# Shaping a nanobody against OGG1

An arginine on a helix of OGG1 meets three side chains of the starting nanobody at once: a glutamate, a tryptophan and a threonine. Nearby lies an asparagine-rich target loop. The target is the N-glycosylase/DNA lyase OGG1 of Arabidopsis thaliana. All structures and outcomes here are predictions from a model, with no experiment behind them.

Target sequence: MKRPRPTSQPSISSTVKPPLSPPVTPILKQKLHRTGTPKWFPLKLTHTELTLPLTFPTGQTFRWKKTGAIQYSGTIGPHLVSLRQRPGDDAVSYCVHCSTSPKSAELALLDFLNAEISLAELWSDFSKKDPRFGELARHLRGARVLRQDPLECLIQFLCSSNNNIARITKMVDFVSSLGLHLGDIDGFEFHQFPSLDRLSRVSEEEFRKAGFGYRAKYITGTVNALQAKPGGGNEWLLSLRKVELQEAVAALCTLPGVGPKVAACIALFSLDQHSAIPVDTHVWQIATNYLLPDLAGAKLTPKLHGRVAEAFVSKYGEYAGWAQTLLFIAELPAQKTLLQSFSQPINKLDESAEVNETSCDTLKP

Starting nanobody sequence: QVQLVESGGGLVQPGGSLRLSCAASGFTFSSYEMTWVRQAPGKGPEWIATITTAGNTTEDDSTEGRFTISRDNAKNTLYLQMTSLKPEDTALYYCARQGESEFGNFEPIYVRGPGTQVTVSS

The predicted pose of the binder on its target:
């Protein structure tokens, strides 16, 4: 075996390396347009196509904040935007606080919302296939599946393993703080999500001190694996939009900390894999209640993940992930309480739900 | 079988302090992240704090730094030190074991105890 000649760099003991800054910030040195007094514009999405409380605080993203009674804010790439939905208005409104241009922010927002997919058409189809879906859909209109950046989605869901939404949000806020600060709204800081390169400069120890636990190793390991991809990790992730779901899931599961549920989340929420089903204990309960009743009481196993996913696809078709998302949202505590108040059951529990109208001494004139 | 039993609640005046305990049995306590959650009457559950196996903590901002989660692995016990208590801290407090993550990323069913009542009233 032939060895190359020795390098001409005998002082390679550059063990004392200065931190490699600058990041590619000069490349990301975008001309940012900031709006001191933001103007609101209508989005061509009615409340039946998009309902903010049924879309953003529901566990598909952890980077959007409620910034007012009827307002949610978040970032999409370099764009900081707010959405609001006034009572009585059909259309959702948006404003741009920071962007490379107002037009690019609008286009990014529509893409992020999957705006070209008609929720009304999907839900009509689902309701024909399952009348129970039709009943839920009447009360939970506008529960939309987002189209997130794949890297951003991946890192958020690495935080999700054995975790609750409130804690995941704290961890994702820490990750977000590594990116470029875009502005503050309602006491919340908003950042462009950090680049893969920026993430690579955070040690496992730093993540552990921030309370990530074992997930710290998953994040650093995944970042390293993505940096090793030919053509770059972002391009590798984006390429998974163009392959079959099973291939996308298999590819994602090669990353540290990515198992079937996390892979399905990334596929559904960022890779246009509309039939992906993120199976967890809530989805398992839904499946055994609605689709696979003969498995009620059985324990969820990895083998049964595939059966759950197949059951949803068999029932709802190629957009089964969108149907599953509504069914999952219907089981969240806030929505579950609301749905019980609309149910037609003779078993009314309102004897206890004589809500504290007495505690509301301030009668509204 | 897995058991979590909370204690140390009670009636306390505003500005007072309590130390809650959670005795764990039936599992390897030191291998699990542990969490405190509270639930006030008529409200949904509210996450308070989590402690990792290495002892690093994360707390909800609503506690305003007034609560400190800790663990004693030799005694299989989780603690919540509460100070400067306010009437809005009145709730049922329970501890929970976070699920164990294996490669499969199942969202775990939280194992929790029956809770201990904390009432802050003058």
């Amino acid at each position: 075996m032939k060895r190359p000649r020795p390098t001409s760099q005998p002082s390679i003991s550059s063990t004392v390396k200065p931190p490699l800054s600058p990041p590619v910030t000069p490349i990301l040195k975008q001309k940012l347009h900031r709006t001191g007094t933001p103007k609101w514009f209508p989005l061509k999405l009615t409340h039946t196509e998009l309902t903010l409380p049924l879309t953003f605080p529901t566990g598909q993203t952890f980077r959007w904040k409620k910034t007012g009674a009827i307002q949610y804010s978040g970032t999409i790439g370099p764009h900081l935007v707010s959405l609001r939905q006034r009572p009585g208005d059909d259309a959702v409104s948006y404003c741009v606080h920071c962007s490379t241009s107002p037009k690019s922010a609008e286009l990014a927002l529509l893409d992020f919302l999957n705006a070209e997919i008609s929720l009304a058409e999907l839900w009509s189809d689902f309701s024909k296939k399952d009348p129970r879906f039709g009943e839920l859909a009447r009360h939970l209109r506008g529960a939309r599946v987002l189209r997130q950046d794949p890297l951003e989605c991946l890192i958020q869901f690495l935080c999700s393993s054995n975790n609750n939404i409130a804690r995941i949000t704290k961890m994702v806020d820490f990750v977000s703080s590594l990116g470029l600060h875009l502005g503050d709204i309602d006491g919340f800081e908003f950042h462009q999500f950090p680049s893969l390169d920026r993430l690579s400069r955070v040690s496992e120890e730093e993540f552990r001190k921030a309370g990530f636990g074992y997930r710290a190793k998953y994040i650093t390991g995944t970042v390293n694996a993505l940096q090793a991809k030919p053509g770059g990790g972002n391009e590798w992730l984006l390429s998974l939009r163009k392959v079959e779901l099973q291939e996308a899931v298999a590819a994602l599961c090669t990353l540290p900390g990515v198992g079937p549920k996390v892979a399905a989340c990334i596929a559904l929420f960022s890779l246009d894999q509309h039939s992906a089903i993120p199976v967890d204990t809530h989805v398992w309960q839904i499946a055994t209640n609605y689709l696979l009743p003969d498995l009620a009481g059985a324990k969820l196993t990895p083998k049964l993940h595939g059966r759950v996913a197949e059951a949803f696809v068999s029932k709802y078709g190629e957009y089964a992930g969108w149907a599953q998302t509504l069914l999952f949202i219907a089981e969240l505590p806030a929505q579950k309480t609301l749905l019980q108040s609309f149910s037609q059951p003779i078993n009314k529990l309102d004897e206890s739900a004589e809500v504290n109208e007495t505690s509301c001494d301030t009668l509204k004139p | 079988q897995v058991q979590l039993v909370e204690s140390g609640g009670g009636l306390v005046q505003p500005g007072g302090s309590l130390r809650l305990s959670c005795a764990a049995s039936g599992f390897t306590f030191s291998s699990y992240e542990m969490t405190w959650v509270r639930q006030a009457p008529g409200k949904g559950p509210e996450w308070i704090a989590t402690i990792t196996t290495a002892g690093n903590t994360t707390e909800d901002d609503s506690t305003e730094g007034r609560f400190t989660i800790s663990r004693d692995n030799a005694k299989n016990t989780l603690y919540l030190q509460m100070t400067s208590l306010k009437p809005e801290d009145t709730a049922l407090y329970y501890c929970a074991r976070q699920g164990e993550s294996e490669f499969g990323n199942f969202e775990p069913i939280y194992v929790r105890g029956p809770g201990t009542q904390v009432t802050v009233s003058s």

Numbering runs sequentially along each chain and follows no antibody scheme. Initially, binder E33 in CDR1 forms salt bridges with target R167 and R215. From the framework, W47 rests against target N164, A166, R167 and K170, while D61 pairs with K170. Each trial mutates the best binder so far, called the working design.

## CDR2 and the middle of CDR3

Trial 1 combines N56→I and F106→Y, and the calculation has no clear preference. In CDR2, isoleucine keeps the asparagine's contact with target K209 and adds G211. In CDR3, phenylalanine lies against target L300, whereas tyrosine also reaches T301 and P302 and hydrogen-bonds to H305. The binder shifts, and its T52 loses target G213. The added contacts bring no net benefit, so neither mutation is kept.

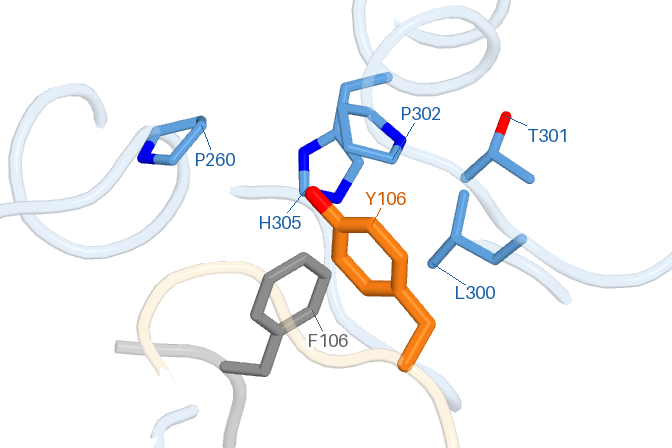
F106→Y near target L300, T301, P302 and H305, with the old binder laid onto the new pose, the old side chain gray, the new one orange and target residues blue. Throughout, dashed lines are the polar contacts of just the one model drawn; the text goes by what most predictions agree on, which may be fewer bonds.

Trial 2, N56→W with N105→M, leaves predicted stability about the same. Tryptophan extends the contact at position 56 from target K209 to R208. Binder N105 only grazes target K261, while methionine settles against P302 and H305. As the binder moves, its Q98 loses a hydrogen bond to the backbone of target N162, which may offset the new packing. The working design is unchanged.

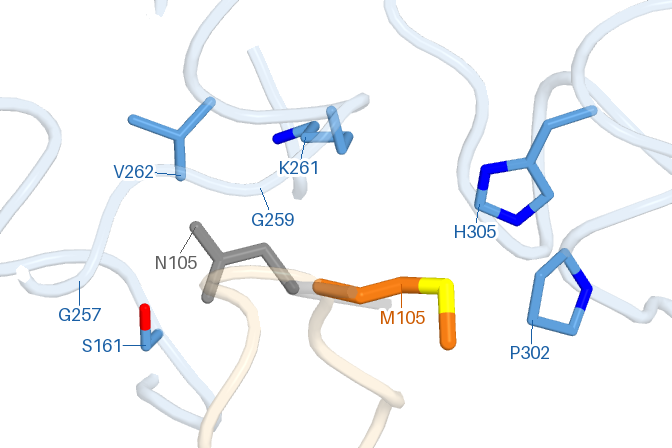
N105→M with target K261, P302 and H305.

Trial 3 pairs E102→K with F106→Y and is expected to bind about as well as the working design. Binder E102 has no lasting partner, and lysine merely brushes target Y218 despite the reversed charge. In a shifted pose, tyrosine again spreads from target L300 to T301, P302 and H305. Both mutations are set aside.

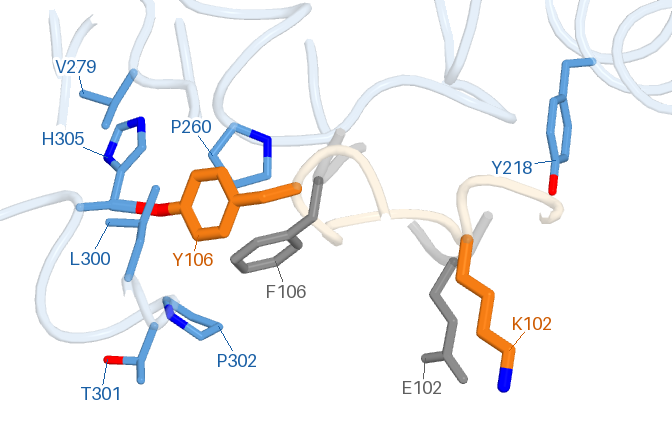
F106→Y and E102→K with target Y218, L300, T301, P302 and H305.

Trial 4 brings together N56→L, G99→N and F106→Y, a combination strongly disfavored by the calculation. The original residues touch target K209, N162 (faintly) and L300, respectively, but the variant cannot be placed reliably and is dropped. Since Y106 and other hydrophobic residues at 56 are tolerated, suspicion falls on the loss of glycine, although this trial does not isolate it.

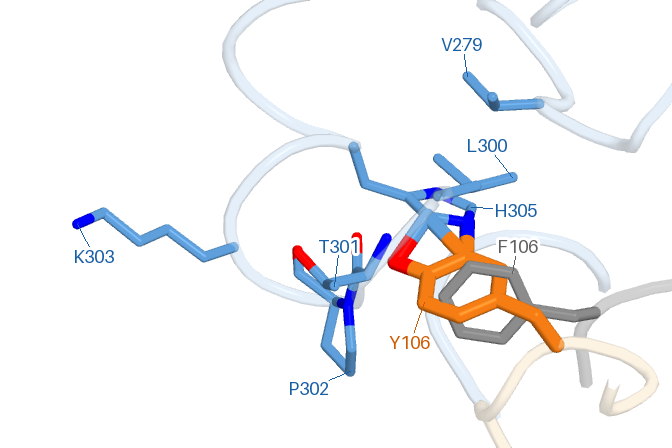
F106→Y with target V279, L300, P302 and H305.

Trial 5 introduces T58→M and N105→Q, which together are predicted to stabilize the complex. In CDR2, threonine touches only target K170. With the pose adjusted, methionine also reaches M171 and G211. Position 105 gives up its faint contact with target K261 and finds no steady replacement. A long, flexible, nonpolar side chain at 58 plausibly fills the space between the target's helix and loop, but neither mutation is tested alone. Both enter the working design.

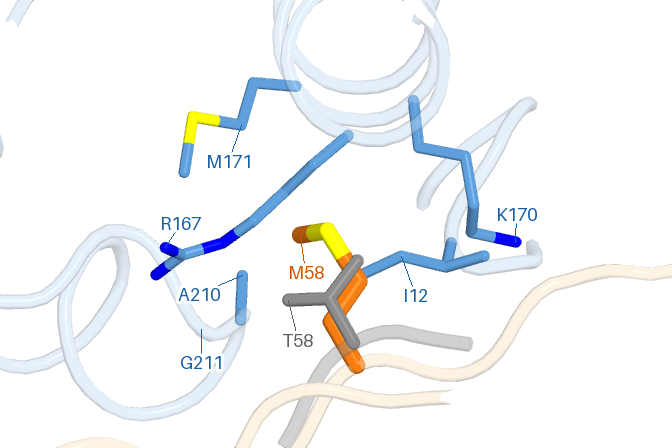
T58→M with target R167, K170, M171 and G211.

## Along the CDR3 loop

With E100→K and E107→Y, trial 6 makes little difference to predicted binding. In the working design, E100 only skims target N162, and E107 does the same at target H282. After a shift in pose, lysine meets target L363. Tyrosine lies against target H282, F328, L332, T337 and S341, and its backbone hydrogen-bonds to T281. The contacts do not explain why this broader footprint gains nothing, and the pair is not retained.

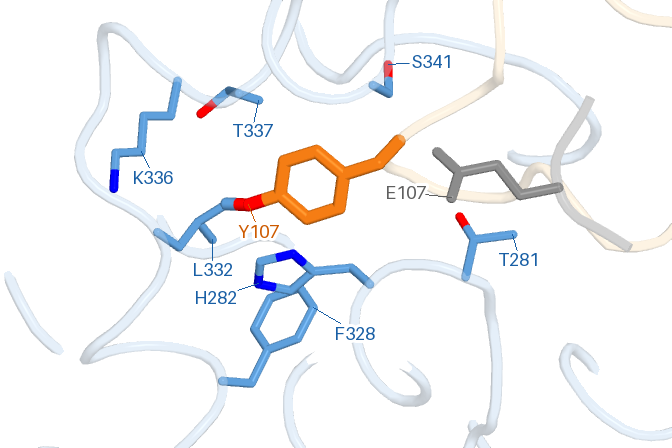
E107→Y near target T281, H282, F328 and L332, with the old binder laid onto the new pose.

Trial 7, carrying E100→Q and Y110→D, is expected to be a stronger binder. Glutamine touches target N162 as lightly as glutamate does, and neither residue at 110 has a steady partner. The gains appear elsewhere as the pose changes: binder F103 meets target L300 and T301, and binder Q105 forms a backbone-to-backbone hydrogen bond with target N162. Moving a negative charge along CDR3 may help the loop settle differently, though the two contributions cannot be separated. Both mutations are carried forward.

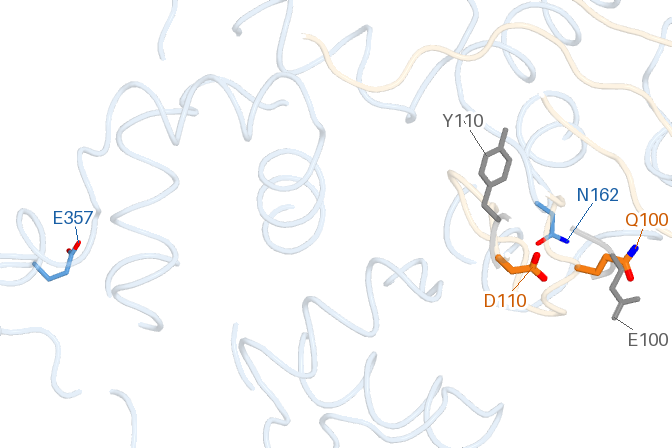
E100→Q and Y110→D with target N162 and E357.

In trial 8, I109→L is neither favored nor disfavored by the calculation. Neither of these equally sized side chains holds a contact with the target. Binder G104 gains a backbone hydrogen bond to target N162, while binder Q105 loses its backbone bonds to N162 and N163, perhaps a roughly even exchange. Isoleucine stays.

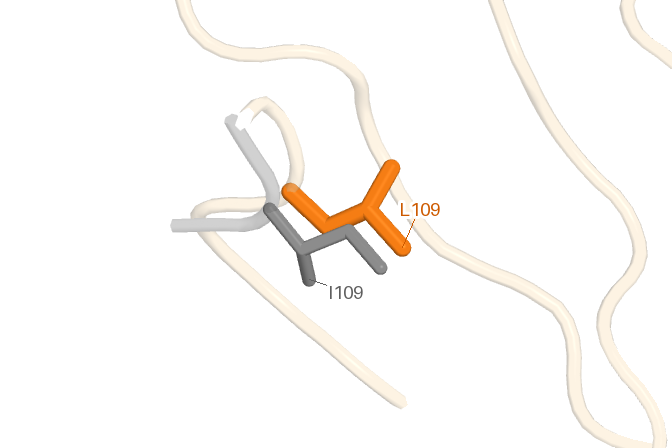
I109→L, with no target residue close enough to draw.

Trial 9 makes the single mutation E102→F and is predicted to destabilize the complex greatly. Glutamate hardly reaches target P302, and the variant has no dependable pose, so contacts offer little explanation. Because lysine is tolerated here in trial 3, the position may need a flexible, water-compatible side chain more than a particular charge. The working design keeps E102.

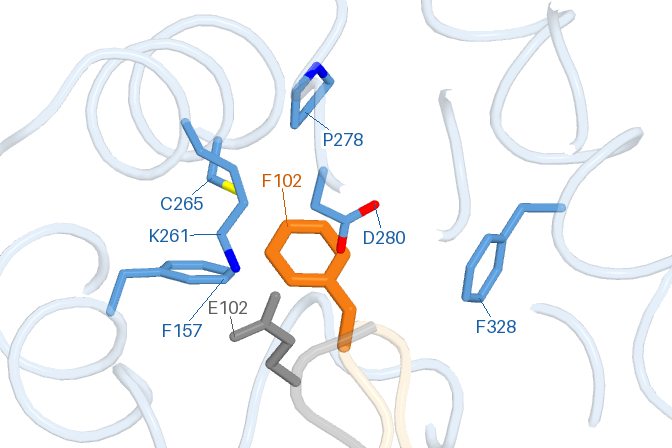
E102→F near target F157, K261, D280 and F328, with the old binder laid onto the new pose.

Trial 10 tests I109→D, and expected binding is essentially unchanged. Aspartate, like isoleucine, finds no steady partner. Binder M58, E102 and F103 pick up contacts with target F212, P302 and K261, respectively, while binder Q105 loses its backbone bonds to the asparagine loop. A charge seems tolerable at 109, but it is not adopted.

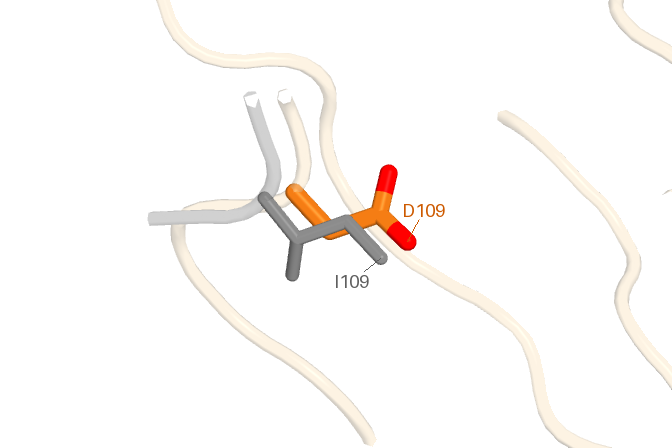
I109→D, with no target residue near enough to show.

Trial 11, I109→F, is slightly favored by the calculation. Where isoleucine makes no lasting contact, the ring lies against target N164 and C360. Neighboring binder P108 also gains N164, although binder Q105 loses its hydrogen bond and packing with target T281. Leucine and aspartate both fail to engage the target from here, so the small gain probably reflects the ring's reach more than hydrophobicity alone. F109 joins the working design.

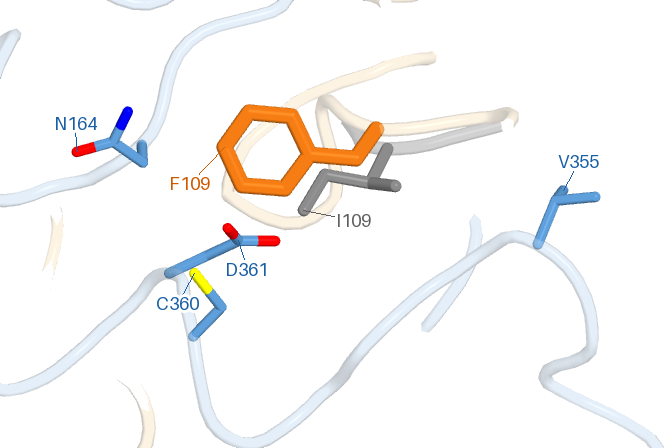
I109→F with target N164, V355, C360 and D361.

The G99→Y variant of trial 12 is expected to be a weaker binder. For all its size, tyrosine only grazes target N162, as glycine does. Some contacts appear elsewhere, but binder W47, F106 and P108 lose their packing against target K170, I165 and N164, respectively. Together with trial 4, this suggests that CDR3 relies on glycine's small size or backbone freedom. G99 remains.

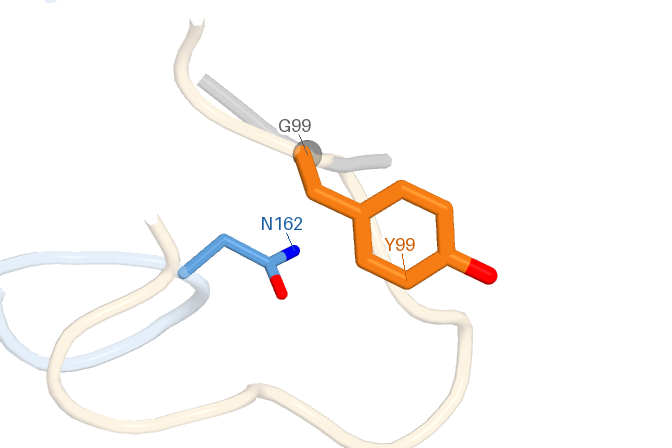
G99→Y beside target N162.

## Glutamates in CDR1 and CDR3

Trial 13 introduces E33→L, which is predicted to destabilize the complex severely. Glutamate bridges target R167 and R215, and with leucine no trustworthy pose emerges. A nonpolar side chain can neither balance the arginines' charge nor accept their hydrogen bonds, so the loss likely removes an anchor of the interface. E33 is retained.

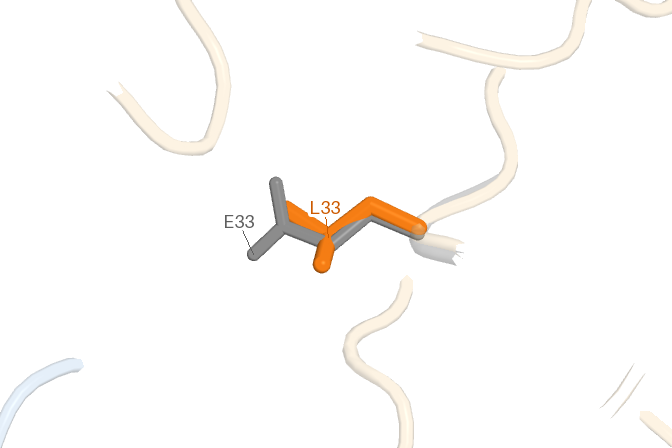
E33→L, with the old binder laid onto the new pose and no target residue close enough to draw.

Trial 14 applies E107→Y alone, and predicted stability stays about level. In this working design, glutamate already rests against target H282 and D361. Tyrosine keeps both, hydrogen-bonds to H282 and adds E354, S359 and C360. Meanwhile, binder F106 loses target I165 and F328, and binder N56 loses its hydrogen bond to the backbone of target R208. Gains and losses may cancel, and the mutation is left out.

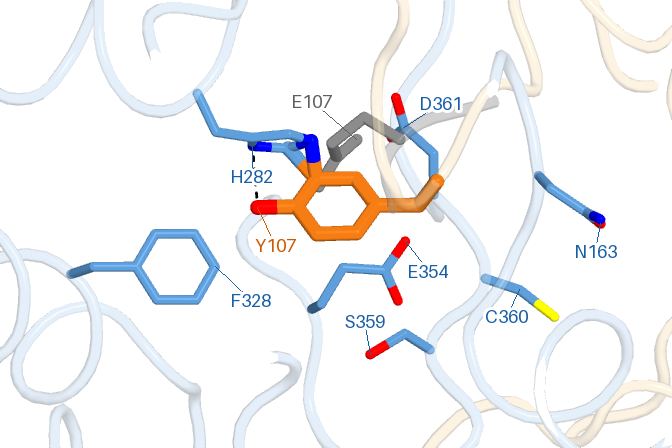
E107→Y with target H282, E354, S359, C360 and D361.

## The whole interface

The best design overall comes from trial 11 and carries T58→M, E100→Q, N105→Q, I109→F and Y110→D. It is expected to be a much stronger binder than the starting nanobody, and its interface is modelled with confidence.

Final nanobody sequence: QVQLVESGGGLVQPGGSLRLSCAASGFTFSSYEMTWVRQAPGKGPEWIATITTAGNTMEDDSTEGRFTISRDNAKNTLYLQMTSLKPEDTALYYCARQGQSEFGQFEPFDVRGPGTQVTVSS

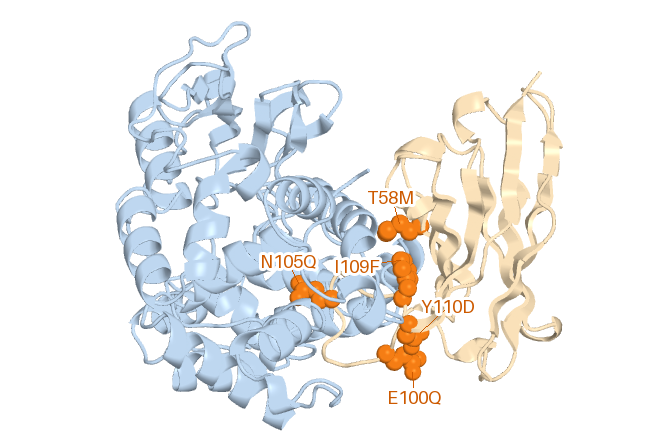
The whole final complex, with the target pale blue, the binder pale orange and side chains that differ from the start as orange spheres.

Against this target, the predictions favor an acidic residue at binder position 33, facing target R167 and R215. Binder W47 and D61, never varied here, engage the helix bearing target R167 and K170. In CDR3, the backbones of S101, G104 and F106 hydrogen-bond to target N162 or N163. The ring of binder F103 covers target L300 to P302, and that of F106 sits among target F62, I165, I168 and F328.

The calculation also favors a long nonpolar methionine at 58 together with Q105, a neutral Q100 together with an acidic D110 and, slightly, an aromatic ring at 109. It disfavors leucine at 33, phenylalanine at 102 and added bulk in place of G99. Variants with hydrophobic residues at 56, or tyrosine at 106 or 107, can add contacts without any predicted gain. The favored binder keeps its salt bridges, extends its packing at 58 and 109, and leaves CDR3 free to lie along the target's asparagine loop.